The target is a DUF2267 domain-containing protein from Archaea.

Target sequence: MVSYTEKQVAMVSAVSEVLRLRKTMGAMTPEEMMRDLTKFLRYTDKEELKVLMVAAASKALSLITKTPGLRDKEVMGMIVQEMPDMISDVEANLR

Starting binder, a nanobody numbered sequentially along its chain: QVQLQESGGGLVQAGGSLRLSCAASGRIPYILEMGWYRQAPGKERELVATIDNFGSPDYADSVRGRFTIARDNAKNTVYLQMNSLNPEDTAVYYCNAFILRPGRNEFEDYWGQGTQVTVSS

Nothing here has been measured in a laboratory: all structures and all effects on binding are computed predictions.

In your opinion, does the mutation L32F in the binder's CDR1 push predicted affinity up or down from the starting design?

Up. The binder's L32 rests against K73 and M76 of the target, and phenylalanine keeps those contacts while also reaching D72. Its broad ring probably covers this helical surface more fully than leucine can. The variant becomes the working design, the best so far and the basis for the next step.

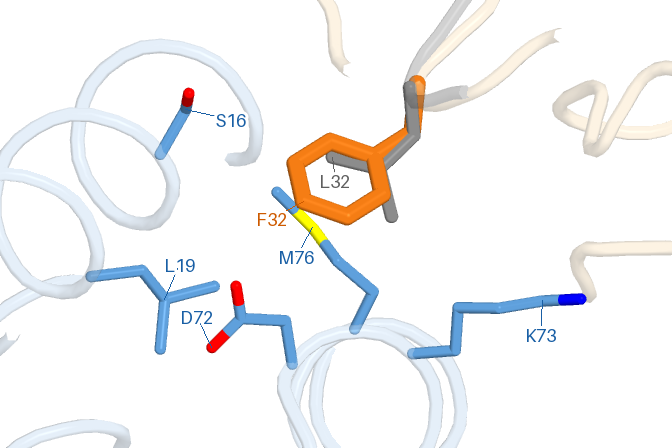
L32F beside target S16, L19, D72, K73 and M76, with the old side chain in gray, the new one in orange and the target's residues in blue. Only one of the repeated predictions is pictured each time, with dashes for its possible hydrogen bonds; only those that persist from model to model count as bonds in the text.

True or false: the P29N/F54S/N105I variant is predicted to outperform the working design in binding the target.

False, it is predicted to underperform by a wide margin. In the working design, the binder's F54 in CDR2 lies against target R20 and K23, while N105 in CDR3 hydrogen-bonds to target Y4 and Q8 and touches P84. P29 in CDR1 only grazes target T5 and V9. Serine lacks the ring and isoleucine's side chain cannot hydrogen-bond, so either loss could matter. The variant cannot be placed reliably on the target, however, and no single mutation can be blamed.

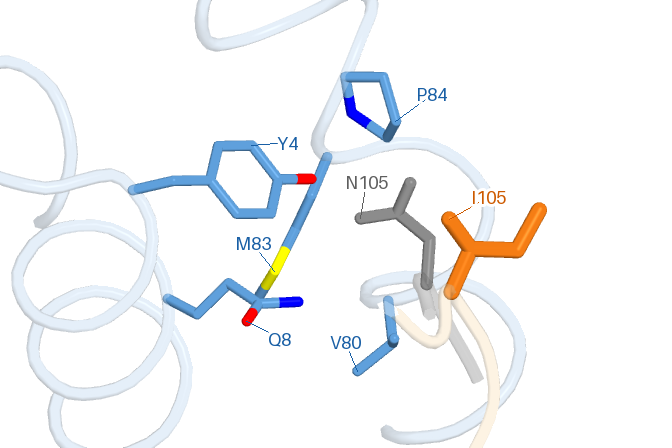
N105I with target Y4, Q8, V80, M83 and P84.

How would you classify the predicted effect of D52L/S56A/F98L on affinity: enhancing, neutral or detrimental?

Detrimental, and strongly so in the prediction. The binder's D52 in CDR2 forms a salt bridge with target K23, though it also sits near the like-charged D72. S56 brushes that same K23, and F98 in CDR3 leans on target K73. The mutations remove a charge, a hydroxyl and a ring at once, and without a trustworthy model of the new complex their effects cannot be separated. None is kept.

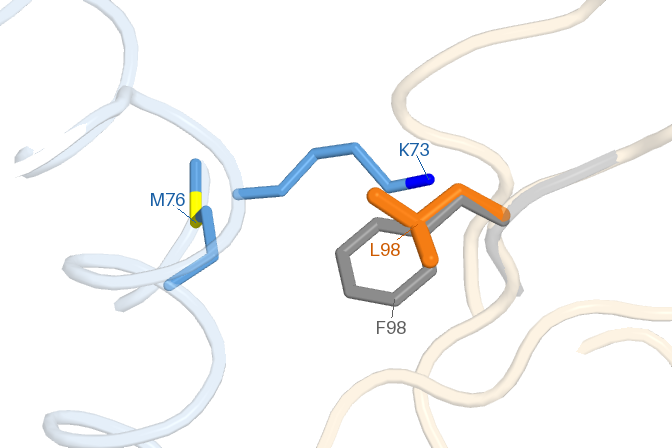
F98L near target K73 and M76, with the variant laid onto the working design's pose.

Could you tell me whether the F98D variant is expected to bind more tightly or more loosely than the working design?

Much more loosely, the prediction says, so F98 stays. An aspartate near target K73 might look like a ready-made salt bridge, but no dependable binding arrangement emerges to show one. Lysine has a long hydrocarbon stem as well as a charged tip, and the binder's F98 may be valuable for covering that stem.

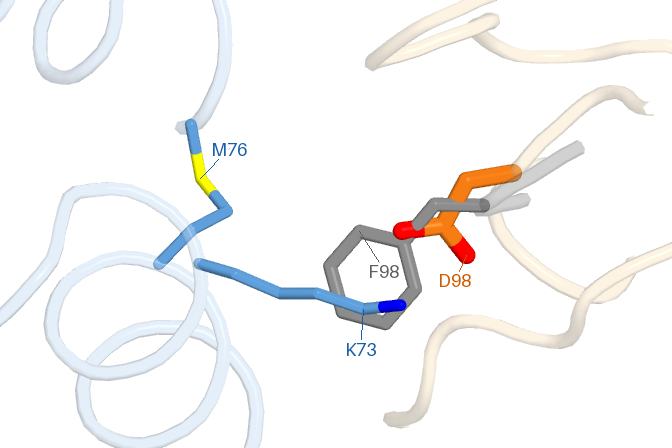
F98D with target K73 and M76.

How is the F107I variant predicted to bind compared with the working design?

It is predicted to bind more weakly, and it is set aside. The binder's F107 in CDR3 sits on a hydrophobic patch formed by target V12, M76 and V80. Isoleucine is also nonpolar, but it is smaller and may not span the patch. Its actual contacts are unknown, because the variant's position on the target is uncertain.

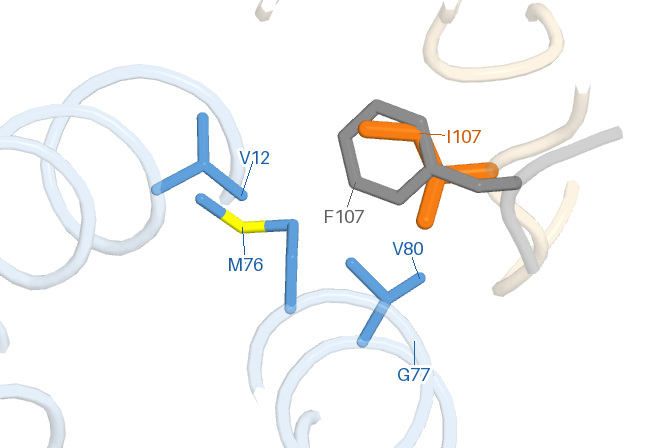
F107I with target V12, M76, G77 and V80.

Would you say F54Y moves the binder's computed affinity up or down?

Up. The binder's F54 lies against target R20 and K23, whereas tyrosine lies against S16, E17 and R20 and hydrogen-bonds to E17. This stretch of the target is rich in polar and charged groups, so a ring that carries a hydroxyl plausibly suits it better than a bare one. F54Y joins L32F in the working design.

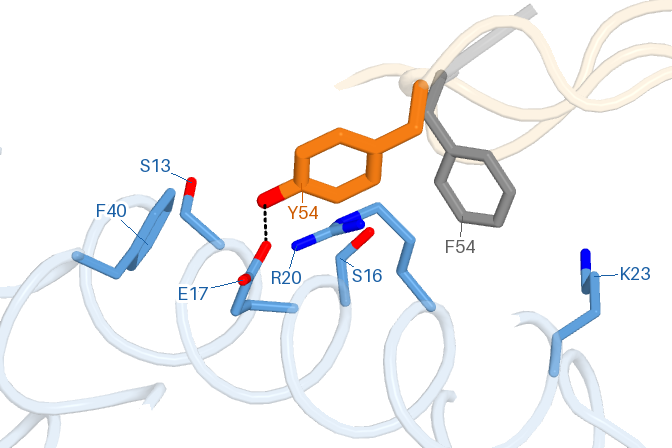
F54Y among target S13, S16, E17, R20, K23 and F40.

True or false: Y54R/F107V is expected to bind the target better than the working design does.

False, it is expected to bind far worse, and the working design is unchanged. Arginine replaces the ring that meets target S16, E17 and R20. It could in principle pair with E17, but it also brings a positive charge toward R20. Valine offers much less surface than phenylalanine to target V12, M76 and V80. Either mutation could hurt, and the modelled complex is too uncertain to show what happens.

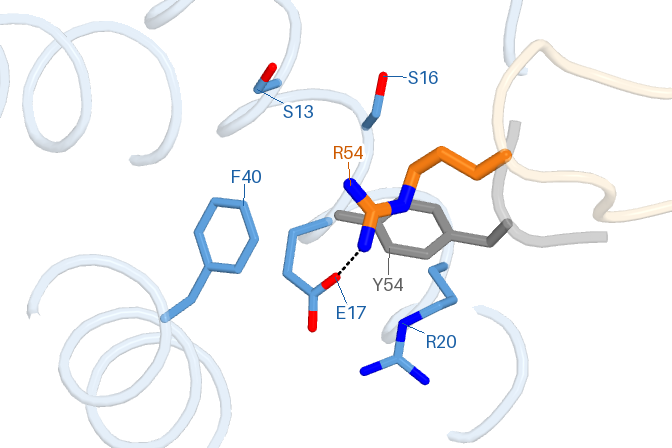
Y54R with target S13, S16, E17, R20 and F40.

With Y54 now in place, is the predicted effect of F107I on affinity enhancing, neutral or detrimental?

Detrimental again. This time the model shows the new contacts: the binder's I107 holds on to target M76 and V80 but no longer reaches V12. Elsewhere, binder P29 settles against target T5 and binder F32 against target L19. Those gains apparently do not make up for the missing ring in this setting, so F107 is retained.

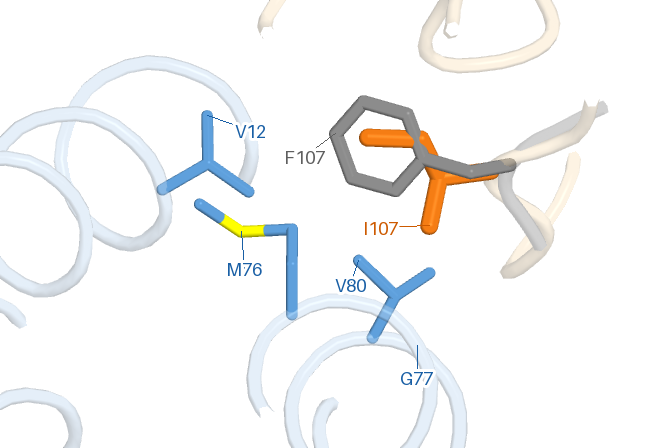
F107I alongside target V12, M76, G77 and V80.

Would you kindly tell me whether P29A/Y30I/D52A is predicted to bind more tightly or more loosely than the working design?

More tightly, by the prediction, and all three mutations are carried forward. In CDR1, A29 skims target T5 and V9 just as proline does, while I30 keeps only V12 of the tyrosine's contacts with target V9, V12 and S13. In CDR2, A52 has no lasting contact, giving up the salt bridge to target K23 but also removing a negative charge near target D72.

The new contacts appear at other positions. The binder's F32 and Y54 both reach target L19, and its S56 rests on target K23. Smaller side chains and less repulsion may let the loops seat better, although the gain cannot be assigned to any one mutation.

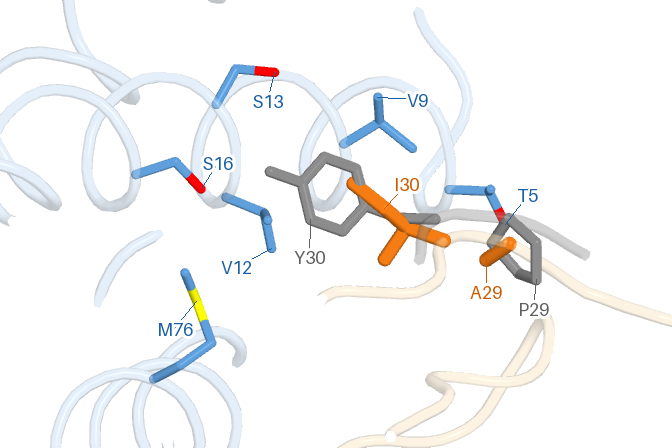
Y30I and P29A with target T5, V9, V12, S13, S16 and M76.

How would you describe the modelled binding of F32V compared with the working design?

It is modelled as much weaker, so F32 remains. The binder's ring spans target L19, D72, K73 and M76, while valine touches only M76. The hydrogen bond from binder N105 to target Q8 disappears too. Together with the earlier gain from leucine to phenylalanine, this suggests that position 32 needs a side chain large enough to bridge these residues.

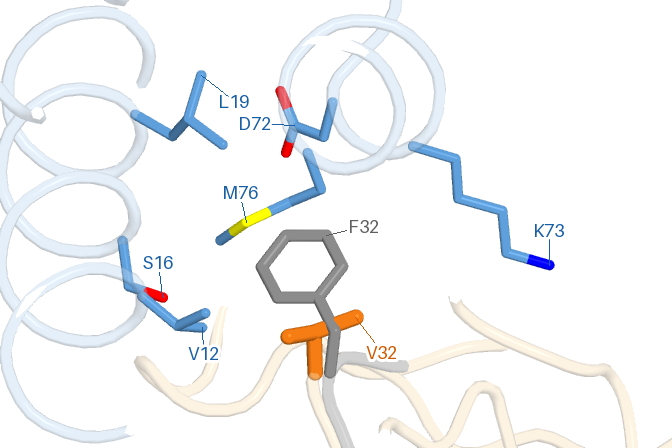
F32V with target V12, S16, L19, D72, K73 and M76.

What is your view: does R104Q push predicted affinity up or down?

Neither direction, it seems. This CDR3 residue hydrogen-bonds to target Q8 through its backbone, and glutamine makes the same bond. A contact made by the main chain can survive a change of side chain, which probably explains the tie. The working design keeps R104.

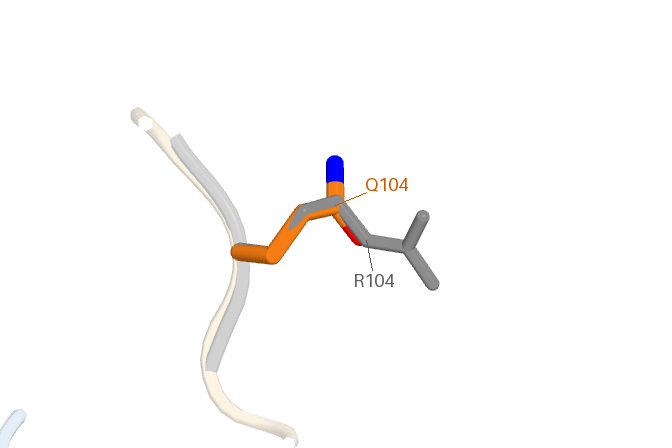
R104Q, with no target residue close enough to be drawn.

True or false: F107S would outperform the working design in predicted binding.

False, it is predicted to fall far behind and is dropped. Small, polar serine leaves the patch of target V12, M76 and V80 and only brushes G77. Other binder contacts go as well: I30 with target V12, N53 with S16, and the R104 backbone with Q8. Instead, binder E33 and Y37 form a salt bridge and a hydrogen bond, respectively, with target R71, and binder L100 meets target M76. Such widespread change suggests that hydrophobic bulk at 107 helps position the whole binder.

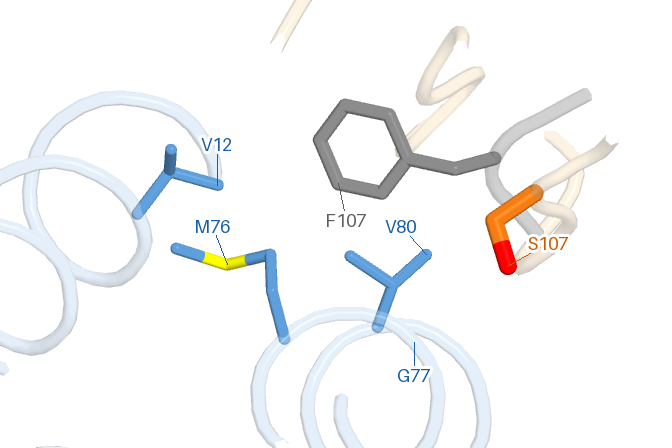
F107S with target V12, M76, G77 and V80.

Would you class N105Y/D109G as enhancing, neutral or detrimental to computed affinity?

Detrimental, by a large computed margin, so neither mutation is kept. Both replace polar contacts in CDR3: N105 hydrogen-bonds to target Y4 and Q8, and D109 forms a salt bridge with target K73. Tyrosine may be too bulky to reproduce the asparagine's bonds, and glycine has no charge to offer. These remain possibilities, since the pair is tested together and yields no convincing bound structure.

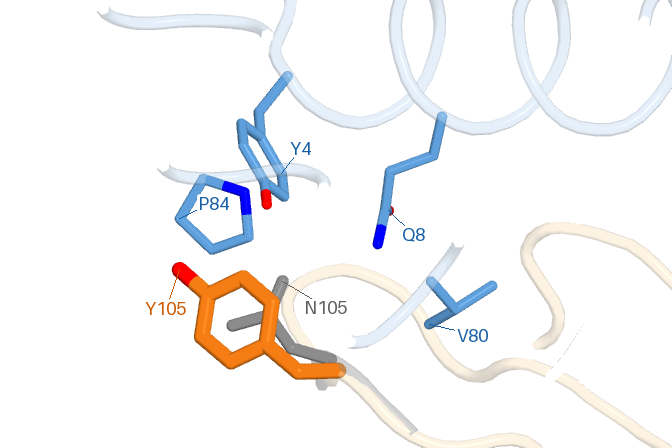
N105Y with target Y4, Q8, V80 and P84.

May I ask whether S56Y/F107I is expected to bind more tightly or more loosely than the working design?

More tightly, according to the model, and both mutations enter the working design. The binder's S56 touches target K23 and makes a backbone hydrogen bond to it. Y56 lacks that bond but lies across both K23 and T24. I107 again contacts target M76 and V80 without reaching V12.

Since F107I alone fares worse in earlier steps, it is tempting to think that the tyrosine's wider reach outweighs a cost at 107. But S56Y is not tested alone, and positions 29, 30 and 52 have changed since those steps, so the credit belongs to the pair.

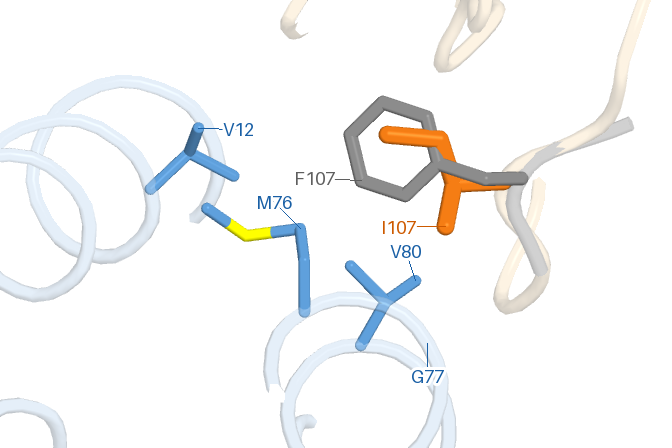
F107I next to target V12, M76, G77 and V80.

How does the predicted binding of Y56E/L100A/D109Y compare with that of the working design?

It is predicted to be far weaker, and the variant is discarded. It removes the binder's ring from target K23 and T24, shortens the CDR3 leucine that rests on target Q8, and takes away the charge paired with target K73. Glutamate might in principle pair with K23, but there is no reliable placement to support that or to show which loss matters most.

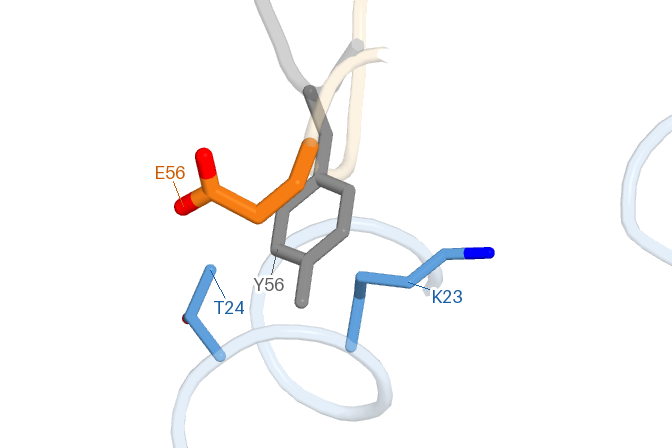
Y56E near target K23 and T24, with the variant laid onto the working design's pose.

Do you think D109W sends the binder's modelled affinity up or down?

Down, and a long way, so D109 stays. Tryptophan still lies against target K73 but cannot form the aspartate's salt bridge. As this mutation comes alone, it gives the clearest sign that position 109 depends on charge pairing, though the bulk of the new ring could also contribute.

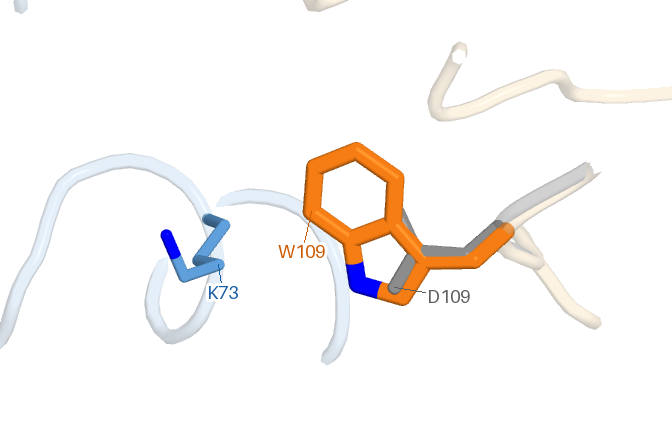
D109W with target K73.

True or false: the Y56W variant is predicted to outperform the working design in binding.

False, the two are predicted to roughly tie. Tryptophan at binder position 56 covers target K23 and T24 just as tyrosine does. Either aromatic side chain seems to supply enough surface here, with no evident benefit from the larger one. Y56 is retained.

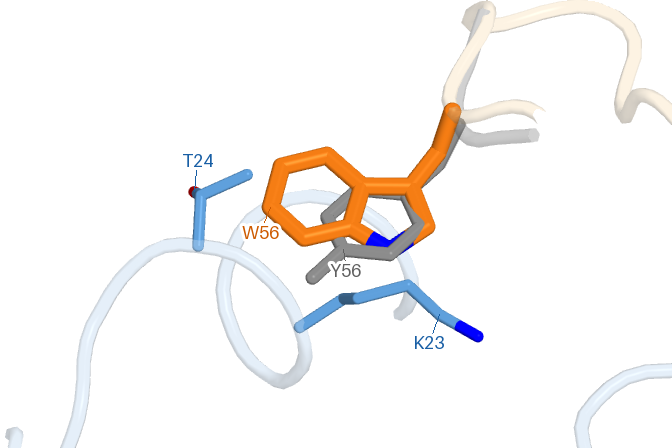
Y56W with target K23 and T24.

Which design comes out best overall?

It is the working design carrying P29A/Y30I/L32F/D52A/F54Y/S56Y/F107I. It is predicted to bind far better than the starting nanobody, and its interface is modelled with confidence.

Final sequence: QVQLQESGGGLVQAGGSLRLSCAASGRIAIIFEMGWYRQAPGKERELVATIANYGYPDYADSVRGRFTIARDNAKNTVYLQMNSLNPEDTAVYYCNAFILRPGRNEIEDYWGQGTQVTVSS

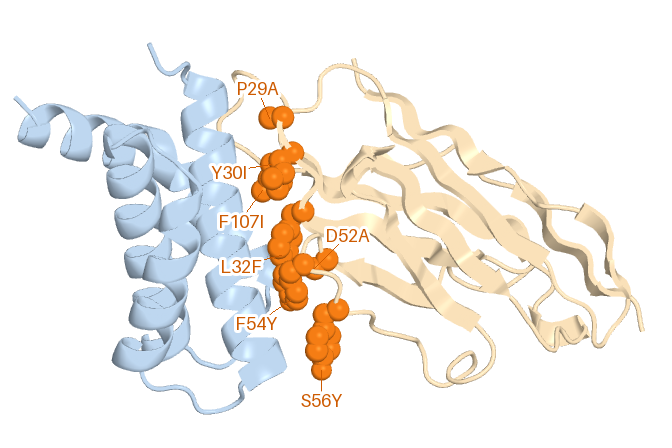
The whole final complex, with the target in pale blue, the binder in pale orange and the side chains that differ from the start as orange spheres.

What does this target want from a binder?

The predictions favor aromatic side chains laid against its helices. Binder F32 spans target L19, D72, K73 and M76, and does better than leucine or valine. Tyrosine is preferred at 54, where it covers target S16, L19, R20 and K23 and, in the final model, hydrogen-bonds to D72 rather than E17. Tyrosine or tryptophan serves at 56, over target K23 and T24. Position 107 calls for a sizeable hydrophobic side chain on target M76 and V80: phenylalanine wins the direct comparisons, while isoleucine succeeds in company with Y56.

They also favor keeping the binder's polar contacts: D109 paired with target K73, N105 bonded to target Y4 and Q8, and N53 bonded to target S16, although only D109 is tested alone. K73 appears to want nonpolar cover as well, which binder F98 supplies. Position 104 works through its backbone and accepts glutamine, and A29, I30 and A52 are favored as a set. The changes to avoid, by these predictions, are a small side chain at 32, a small polar one at 107, an acid in place of the ring at 98, and the loss of the acid at 109.